Student: Here is a nanobody and its target, a Mut7-C RNAse domain-containing protein from a Deltaproteobacteria bacterium.

Target, possibly a single domain: MMREPEADAGDGRRFAVDRMMGRLARWLRVLGHDVAYGPHLVGRTLVACARREDRLLLTRDTHLLRDPHLPPHVFITSDDFRAQLREVAAAVPLGGRALLRRCLECNRLLEEVPRERARDRVPPFVWATNERFLTCPSCGRLYWPATHYAHMRQELTTLGLLPESATS

Starting nanobody: QVQLQESGGGLVQAGGSLRLSCAASGRTDSINTMAWFRQTPGKEREFVAAIFWFEDKILYADSVKGRLTISRGNAKNTVSLQMNVLKPDDTAVYYCAALSESILDYSEYWGQGTQVTVSS

Backbone model:
């Protein structure tokens, strides 16, 4: 299910992630998915979020499994985020879209920043070696896809979650 | 957690050559990019050249293309800057820099710099 990023439209599968799995949530955002995650997303609040927003529920809470009307979900058995990513990948396709579409902290869609306006907001090394910058409109965190994509792809490939030529 | 040490600076006549070296020590496994910058008094540091470790990619500032060459050094975790056909305008303190990145964090490391002086 791998395709060129920006042209494949949308965020793909949307998730609601249990508060206990913050690393998983951030990595799903790296892969371009819209991920609801926050300190309040536990128990009934998590389920309600998943149902209301039509999100695939990811949880380690066995008590939730007793609800016969639980929305679509994946029960995550491991406490290791790499294994958790593999569990999700076994259940639904991951990736196939642009990396770094969303802020890893805020889930907001990132916006372009003119390079000259990023100069004082990133390390000099980063500004000098990158031409394209994105910012979170909520928290102001900056991203630079050229090198962030390379490092993130390498990590995902090492984890077995991306093929070597996913972008081609 | 990464220390950078430059060497090879000095005085050289215009048209001459000089080779700078930078050795990285410490937690070097996390370094993804190494670069050279230079600075003259009263001006901001200027990018010169970079090697992207994982992408087998090299980037040069337009002002130095064809005259300066960045390469991996002979020793592990070392980069070099070969400087040919030097001009007085190349006079500056040359800094080695390294960038270490992970998904949510990055760290920028700088050497102390080495003076290059090109006499007319």
């Amino acid at each position: 299910m791998m395709r060129e990023p920006e042209a494949d439209a949308g965020d793909g599968r949307r998730f609601a992630v249990d508060r206990m799995m913050g690393r998983l949530a951030r990595w799903l955002r790296v892969l371009g998915h819209d991920v609801a995650y926050g300190p309040h997303l536990v128990g009934r609040t998590l389920v309600a979020c998943a149902r209301r927003e039509d999100r695939l529920l990811l949880t380690r809470d066995t008590h939730l499994l007793r609800d016969p009307h639980l929305p679509p979900h994946v029960f995550i058995t491991s406490d290791d985020f790499r294994a958790q990513l593999r569990e999700v990948a076994a259940a639904v396709p991951l990736g196939g879209r642009a990396l770094l579409r969303r802020c890893l902290e805020c889930n907001r869609l990132l916006e372009e920043v003119p390079r000259e306006r990023a100069r004082d907001r990133v390390p000099p090394f980063v500004w000098a070696t990158n031409e394209r910058f994105l910012t979170c409109p909520s928290c102001g965190r900056l991203y630079w896809p050229a090198t962030h994509y390379a490092h993130m792809r390498q990590e995902l490939t090492t984890l077995g979650l991306l093929p070597e030529s996913a972008t081609s | 957690q990464v220390q950078l040490q430059e060497s090879g600076g000095g005085l050289v006549q215009a048209g001459g050559s000089l080779r700078l070296s930078c050795a990285a020590s410490g937690r070097t496994d996390s370094i993804n990019t190494m670069a050279w910058f230079r600075q003259t008094p009263g001006k901001e540091r200027e990018f010169v050249a970079a090697i992207f470790w994982f992408e087998d990619k090299i980037l040069y500032a337009d002002s130095v293309k064809g005259r300066l060459t960045i390469s991996r050094g002979n020793a592990k975790n070392t980069v070099s800057l070969q400087m040919n056909v030097l001009k007085p305008d190349d006079t500056a303190v040359y800094y080695c820099a390294a960038l270490s990145e992970s998904i949510l964090d990055y760290s920028e490391y700088w050497g102390q710099g080495t003076q290059v002086t090109v006499s007319s």

How does it sit?

Tutor: The predictions give it no reliable placement. Every structure and change in binding we discuss is computed, not measured. Numbering runs sequentially along each chain, and each variant is compared with the parent, the best design so far.

Student: What happens to binding with T33S in CDR1 and Y106R in CDR3?

Tutor: It is predicted to stay roughly unchanged, so we keep the parent. Neither design settles on the target, leaving no contacts to compare.

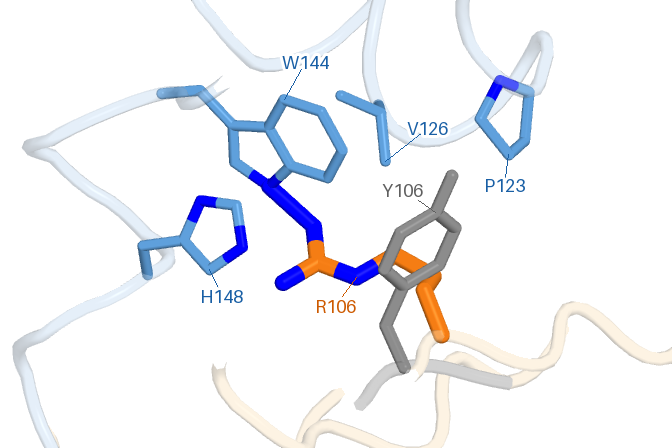
Binder change Y106R beside target P123, V126, W144 and H148, with the old side chain gray, the new one orange and target residues blue. Throughout, dashed lines are the polar contacts of just the one model drawn; the text goes by what most predictions agree on, which may be fewer bonds.

Student: Does the variant with L59V in CDR2 and A97S in CDR3 bind more tightly?

Tutor: No, less tightly, by prediction. One side chain shortens and the other turns polar, but without a dependable pose the reason is unclear.

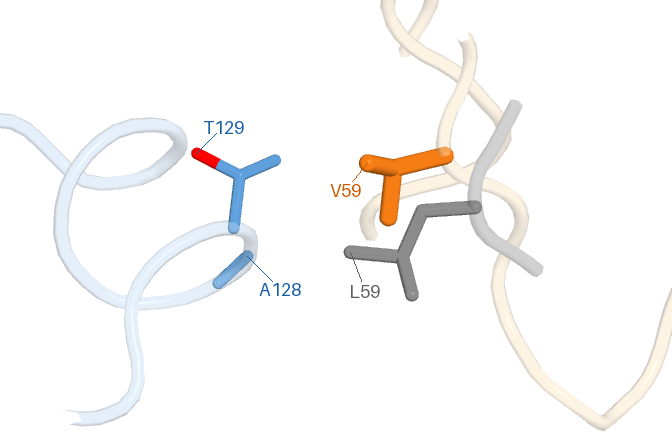
Binder change L59V with target A128 and T129.

Student: If I drop E101S with Y106F, both in CDR3, do I miss a better binder?

Tutor: No, predicted binding declines. The pair removes a charge and a hydroxyl, and the nanobody's position remains uncertain.

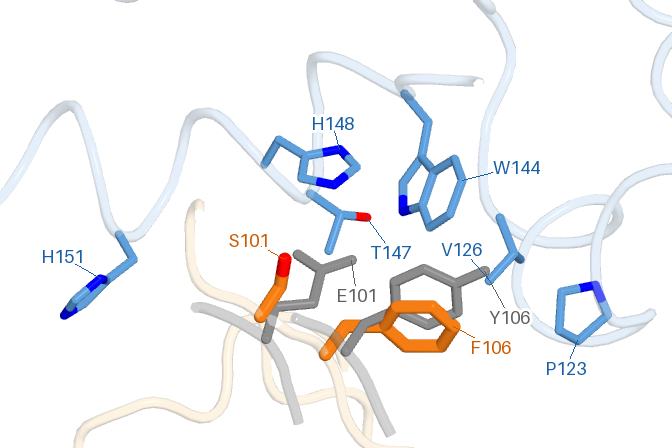
Binder changes E101S and Y106F with target P123, W144, T147 and H148.

Student: I'm thinking about A97W and E108F in CDR3. Worth it?

Tutor: Probably not; binding is predicted to fall. Two added aromatics still produce no settled interface, so the starting design remains the parent.

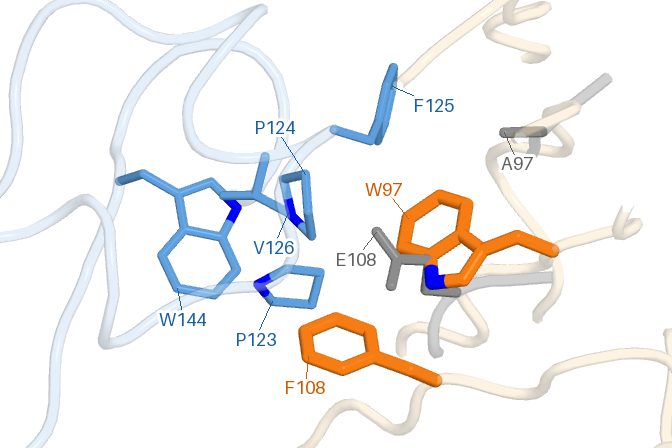
Binder changes A97W and E108F with target P123, F125 and W144.

Student: My colleague thinks E101Q with L104F, in CDR3, binds more poorly than the parent. Is that true?

Tutor: No, it is predicted to bind more strongly, and a credible pose appears. The binder's Q101 hydrogen-bonds to target W144 and H148 and rests against W144 and T147. Its F104 lies against target R26, W27 and the target's own L104, with a backbone hydrogen bond to target R141. A neutral amide and a flat ring plausibly suit these aromatic-rich surroundings, though the credit belongs to the pair. This becomes the parent.

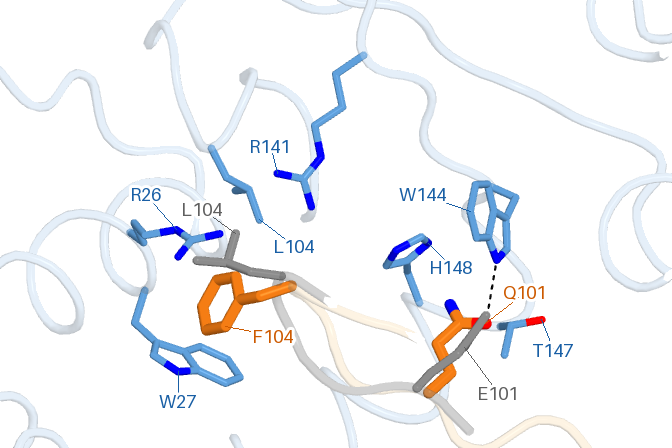
Binder changes E101Q and L104F with target R26, W27, W144 and H148.

Student: True or false: A35F in CDR1 with E55Q in CDR2 costs some binding.

Tutor: True, the predicted loss is large, and the pose becomes unreliable. In the parent, binder A35 meets target F125, and binder E55 meets target A150. A ring may not fit where alanine's methyl sits, but the lost charge could matter too.

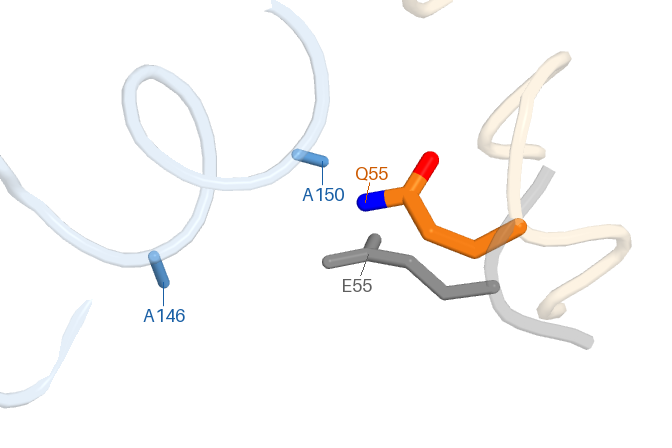
Binder change E55Q with target A146 and A150.

Student: What happens if we go with A97Y and Y106L in CDR3?

Tutor: Predicted binding gets weaker. The parent's A97 touches target F125, and its Y106 lies against target P123 and W144; the variant has no clear placement. Crowding at 97 or losing the ring at 106 could explain it.

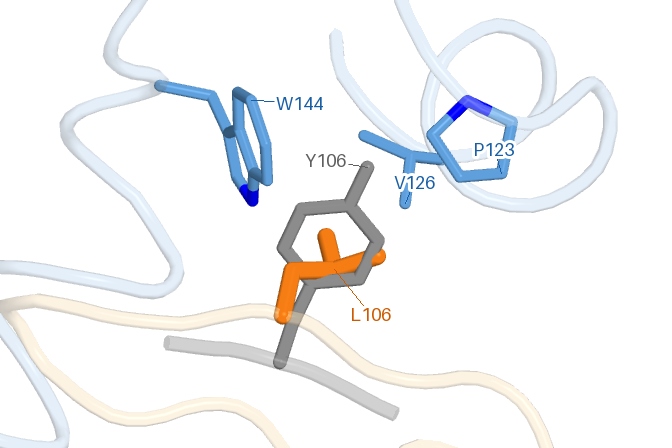
Binder change Y106L with target P123, V126 and W144.

Student: Does A98M with F104M, also in CDR3, bind more tightly?

Tutor: No, about as tightly in the predictions, so the parent stays. Either residue at binder position 98 only grazes target F125. Binder M104 keeps target R26 and L104 and adds E105, but loses W27 and the backbone bond to R141. Elsewhere, binder F52 and Q101 gain contact with target T147, while binder E44 loses its salt bridge to target R119. The trades may cancel.

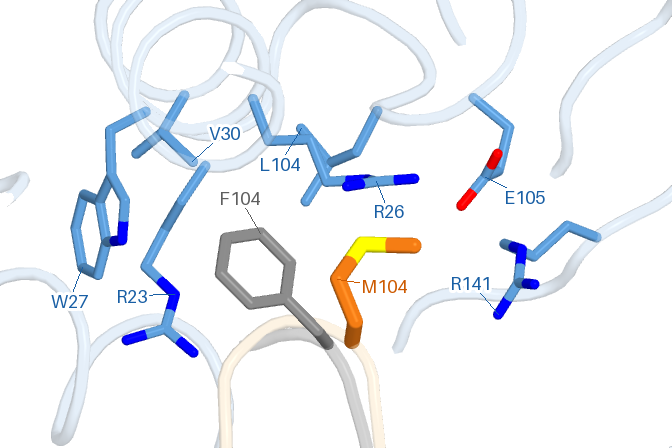
Binder change F104M with target R26, W27, L104, E105 and R141.

Student: I'm tempted to skip F52M in CDR2 with E108R in CDR3. Would I miss an improvement?

Tutor: No, predicted binding drops sharply, with no trustworthy pose left. The parent's F52 only brushes target T129 and T147, but its E108 rests on target F125 and hydrogen-bonds to that residue's backbone. Arginine probably cannot replace a carboxylate there, although the two changes aren't separated.

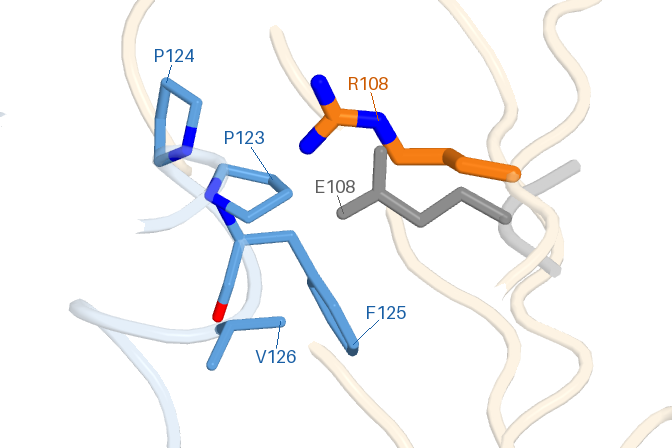
Binder change E108R with target P123, P124, F125 and V126.

Student: Are Q101E and S102T in CDR3 worth making?

Tutor: Not for binding; little change is expected, and we keep the parent. Binder E101 retains the hydrogen bond to target W144, but loses the one to H148 and the packing on W144 and T147. Binder position 102 trades contact with target H151 for a glancing touch on H148. The thinner contacts don't explain the even result.

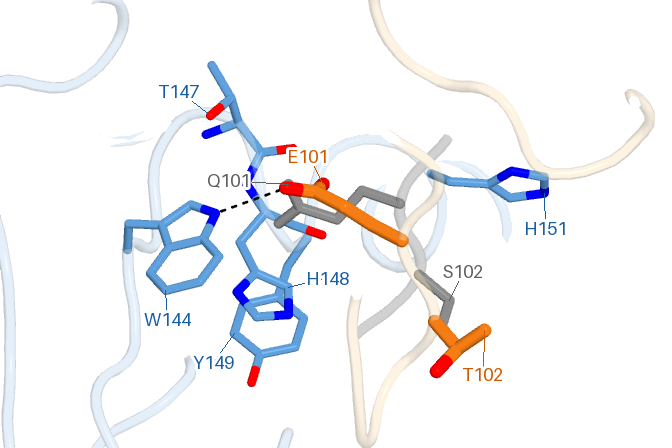
Binder changes Q101E and S102T with target W144, T147, H148 and H151.

Student: My colleague expects W53F in CDR2 with S102T in CDR3 to bind more poorly. Your opinion?

Tutor: The prediction is stronger binding, so both carry forward. Neither ring at binder position 53 holds a steady target contact, and T102 gives up serine's contact with target H151. Binder E108 gains packing on target P123. The benefit may be indirect, through loop shape; the contacts hardly account for it.

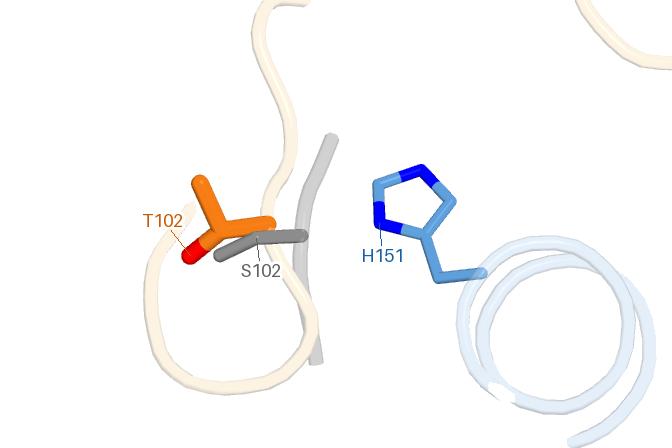
Binder change S102T with target H151.

Student: True or false: T102E with F104L in CDR3 costs binding.

Tutor: True, a loss is predicted. Binder position 102 goes from no steady contact to skimming target R23. Leucine at binder position 104 keeps target R26 and L104 and adds E105 and Y143, but loses W27 and the R141 bond. Binder Q101 shifts its packing from target T147 to H148. The methionine variant lost W27 and R141 too without declining, so the missing ring may not be the whole reason.

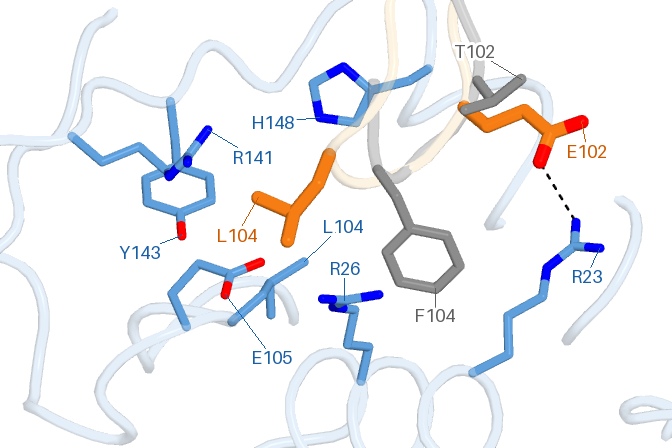
Binder changes T102E and F104L with target R23, R26, L104, R141 and Y143.

Student: What do N32Y in CDR1 and F52Y in CDR2 do to binding?

Tutor: It is predicted to weaken. Binder Y32 keeps asparagine's hydrogen bond to target H151, packs against that residue and adds a bond to target Q154. Binder Y52 still lies on target T129 and now bonds to its backbone. The added contacts don't explain the decline; perhaps burying hydroxyls costs more than the bonds repay.

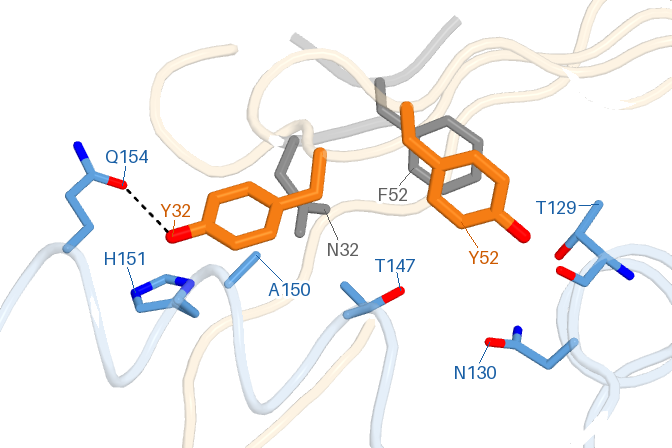
Binder changes N32Y and F52Y with target T129, H151 and Q154.

Student: Does T33G in CDR1 with F54I in CDR2 bind more tightly than the parent?

Tutor: Yes, according to the prediction, and it becomes the parent. Binder F54 meets only target H151, whereas I54 spans A150, H151 and Q154. Binder G33 mostly gives up threonine's contact with target F125, while binder F52 gains it. Branched isoleucine may fit that helix better, and glycine may make room for the ring.

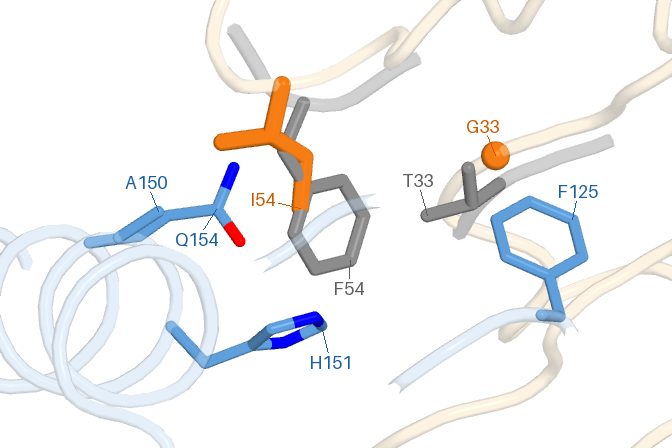
Binder changes T33G and F54I with target F125, A150, H151 and Q154.

Student: If I leave out N32S in CDR1 with K57R in CDR2, do I miss a better binder?

Tutor: Yes, keep it; predicted binding improves. Binder K57 only grazes target A146, but R57 hydrogen-bonds to target T147 and the backbone of T129. Binder E55 also gains a bond to T147. Binder position 32 merely shifts a faint contact from target T147 to H151. Arginine's several donors plausibly bridge the two threonines, though its effect isn't isolated.

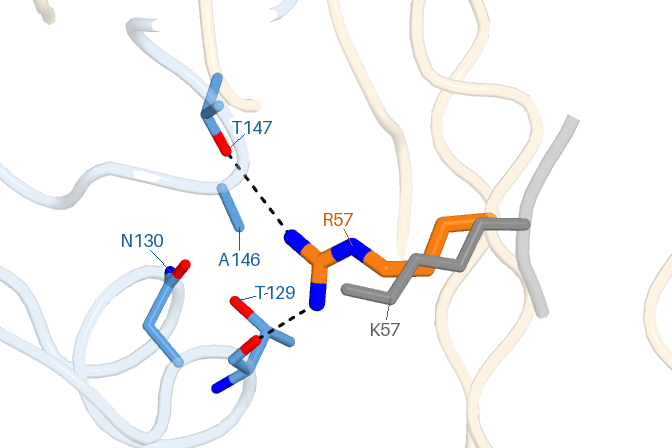
Binder change K57R with target T129, N130, A146 and T147.

Student: Which design comes out best overall?

Tutor: That variant, carrying N32S, T33G, W53F, F54I, K57R, E101Q, S102T and L104F. It is predicted to bind far better than the start, with a confidently modelled interface.

Final nanobody: QVQLQESGGGLVQAGGSLRLSCAASGRTDSISGMAWFRQTPGKEREFVAAIFFIEDRILYADSVKGRLTISRGNAKNTVSLQMNVLKPDDTAVYYCAALSQTIFDYSEYWGQGTQVTVSS

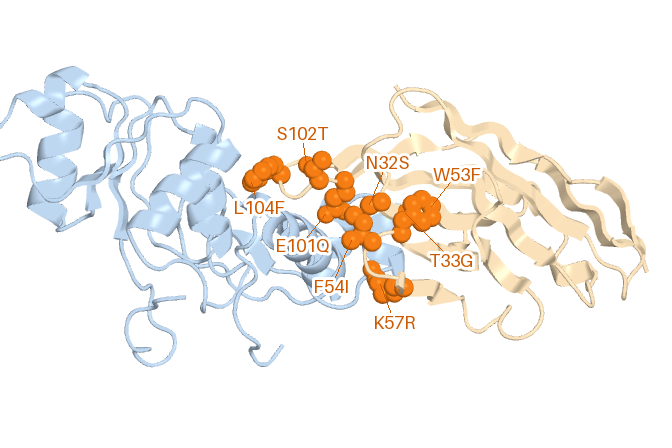
The final complex, with the target pale blue, the binder pale orange and side chains differing from the start as orange spheres.

Student: So what does this target want from a binder?

Tutor: The predictions favor a nonpolar pocket around target F125, built from binder A35, F37, F52, A97 and L99, with F47 and L59 covering the nearby A128 and T129 patch. Along the target helix bearing H151, they favor isoleucines at binder 54 and 103. Binder F104 covers target R26 and W27, though methionine appears tolerable, and binder Y106 covers target P123 and W144.

The favored polar partners are binder Q101 for target W144 and H148, R57 and E55 for target T147, E108 for the target's F125 backbone, and E44 for target R119.

They argue against bulk at binder 35 and 97, replacing E108, and tyrosines at 32 and 52 together. Each warning comes from paired changes, so the blame on any single residue is tentative.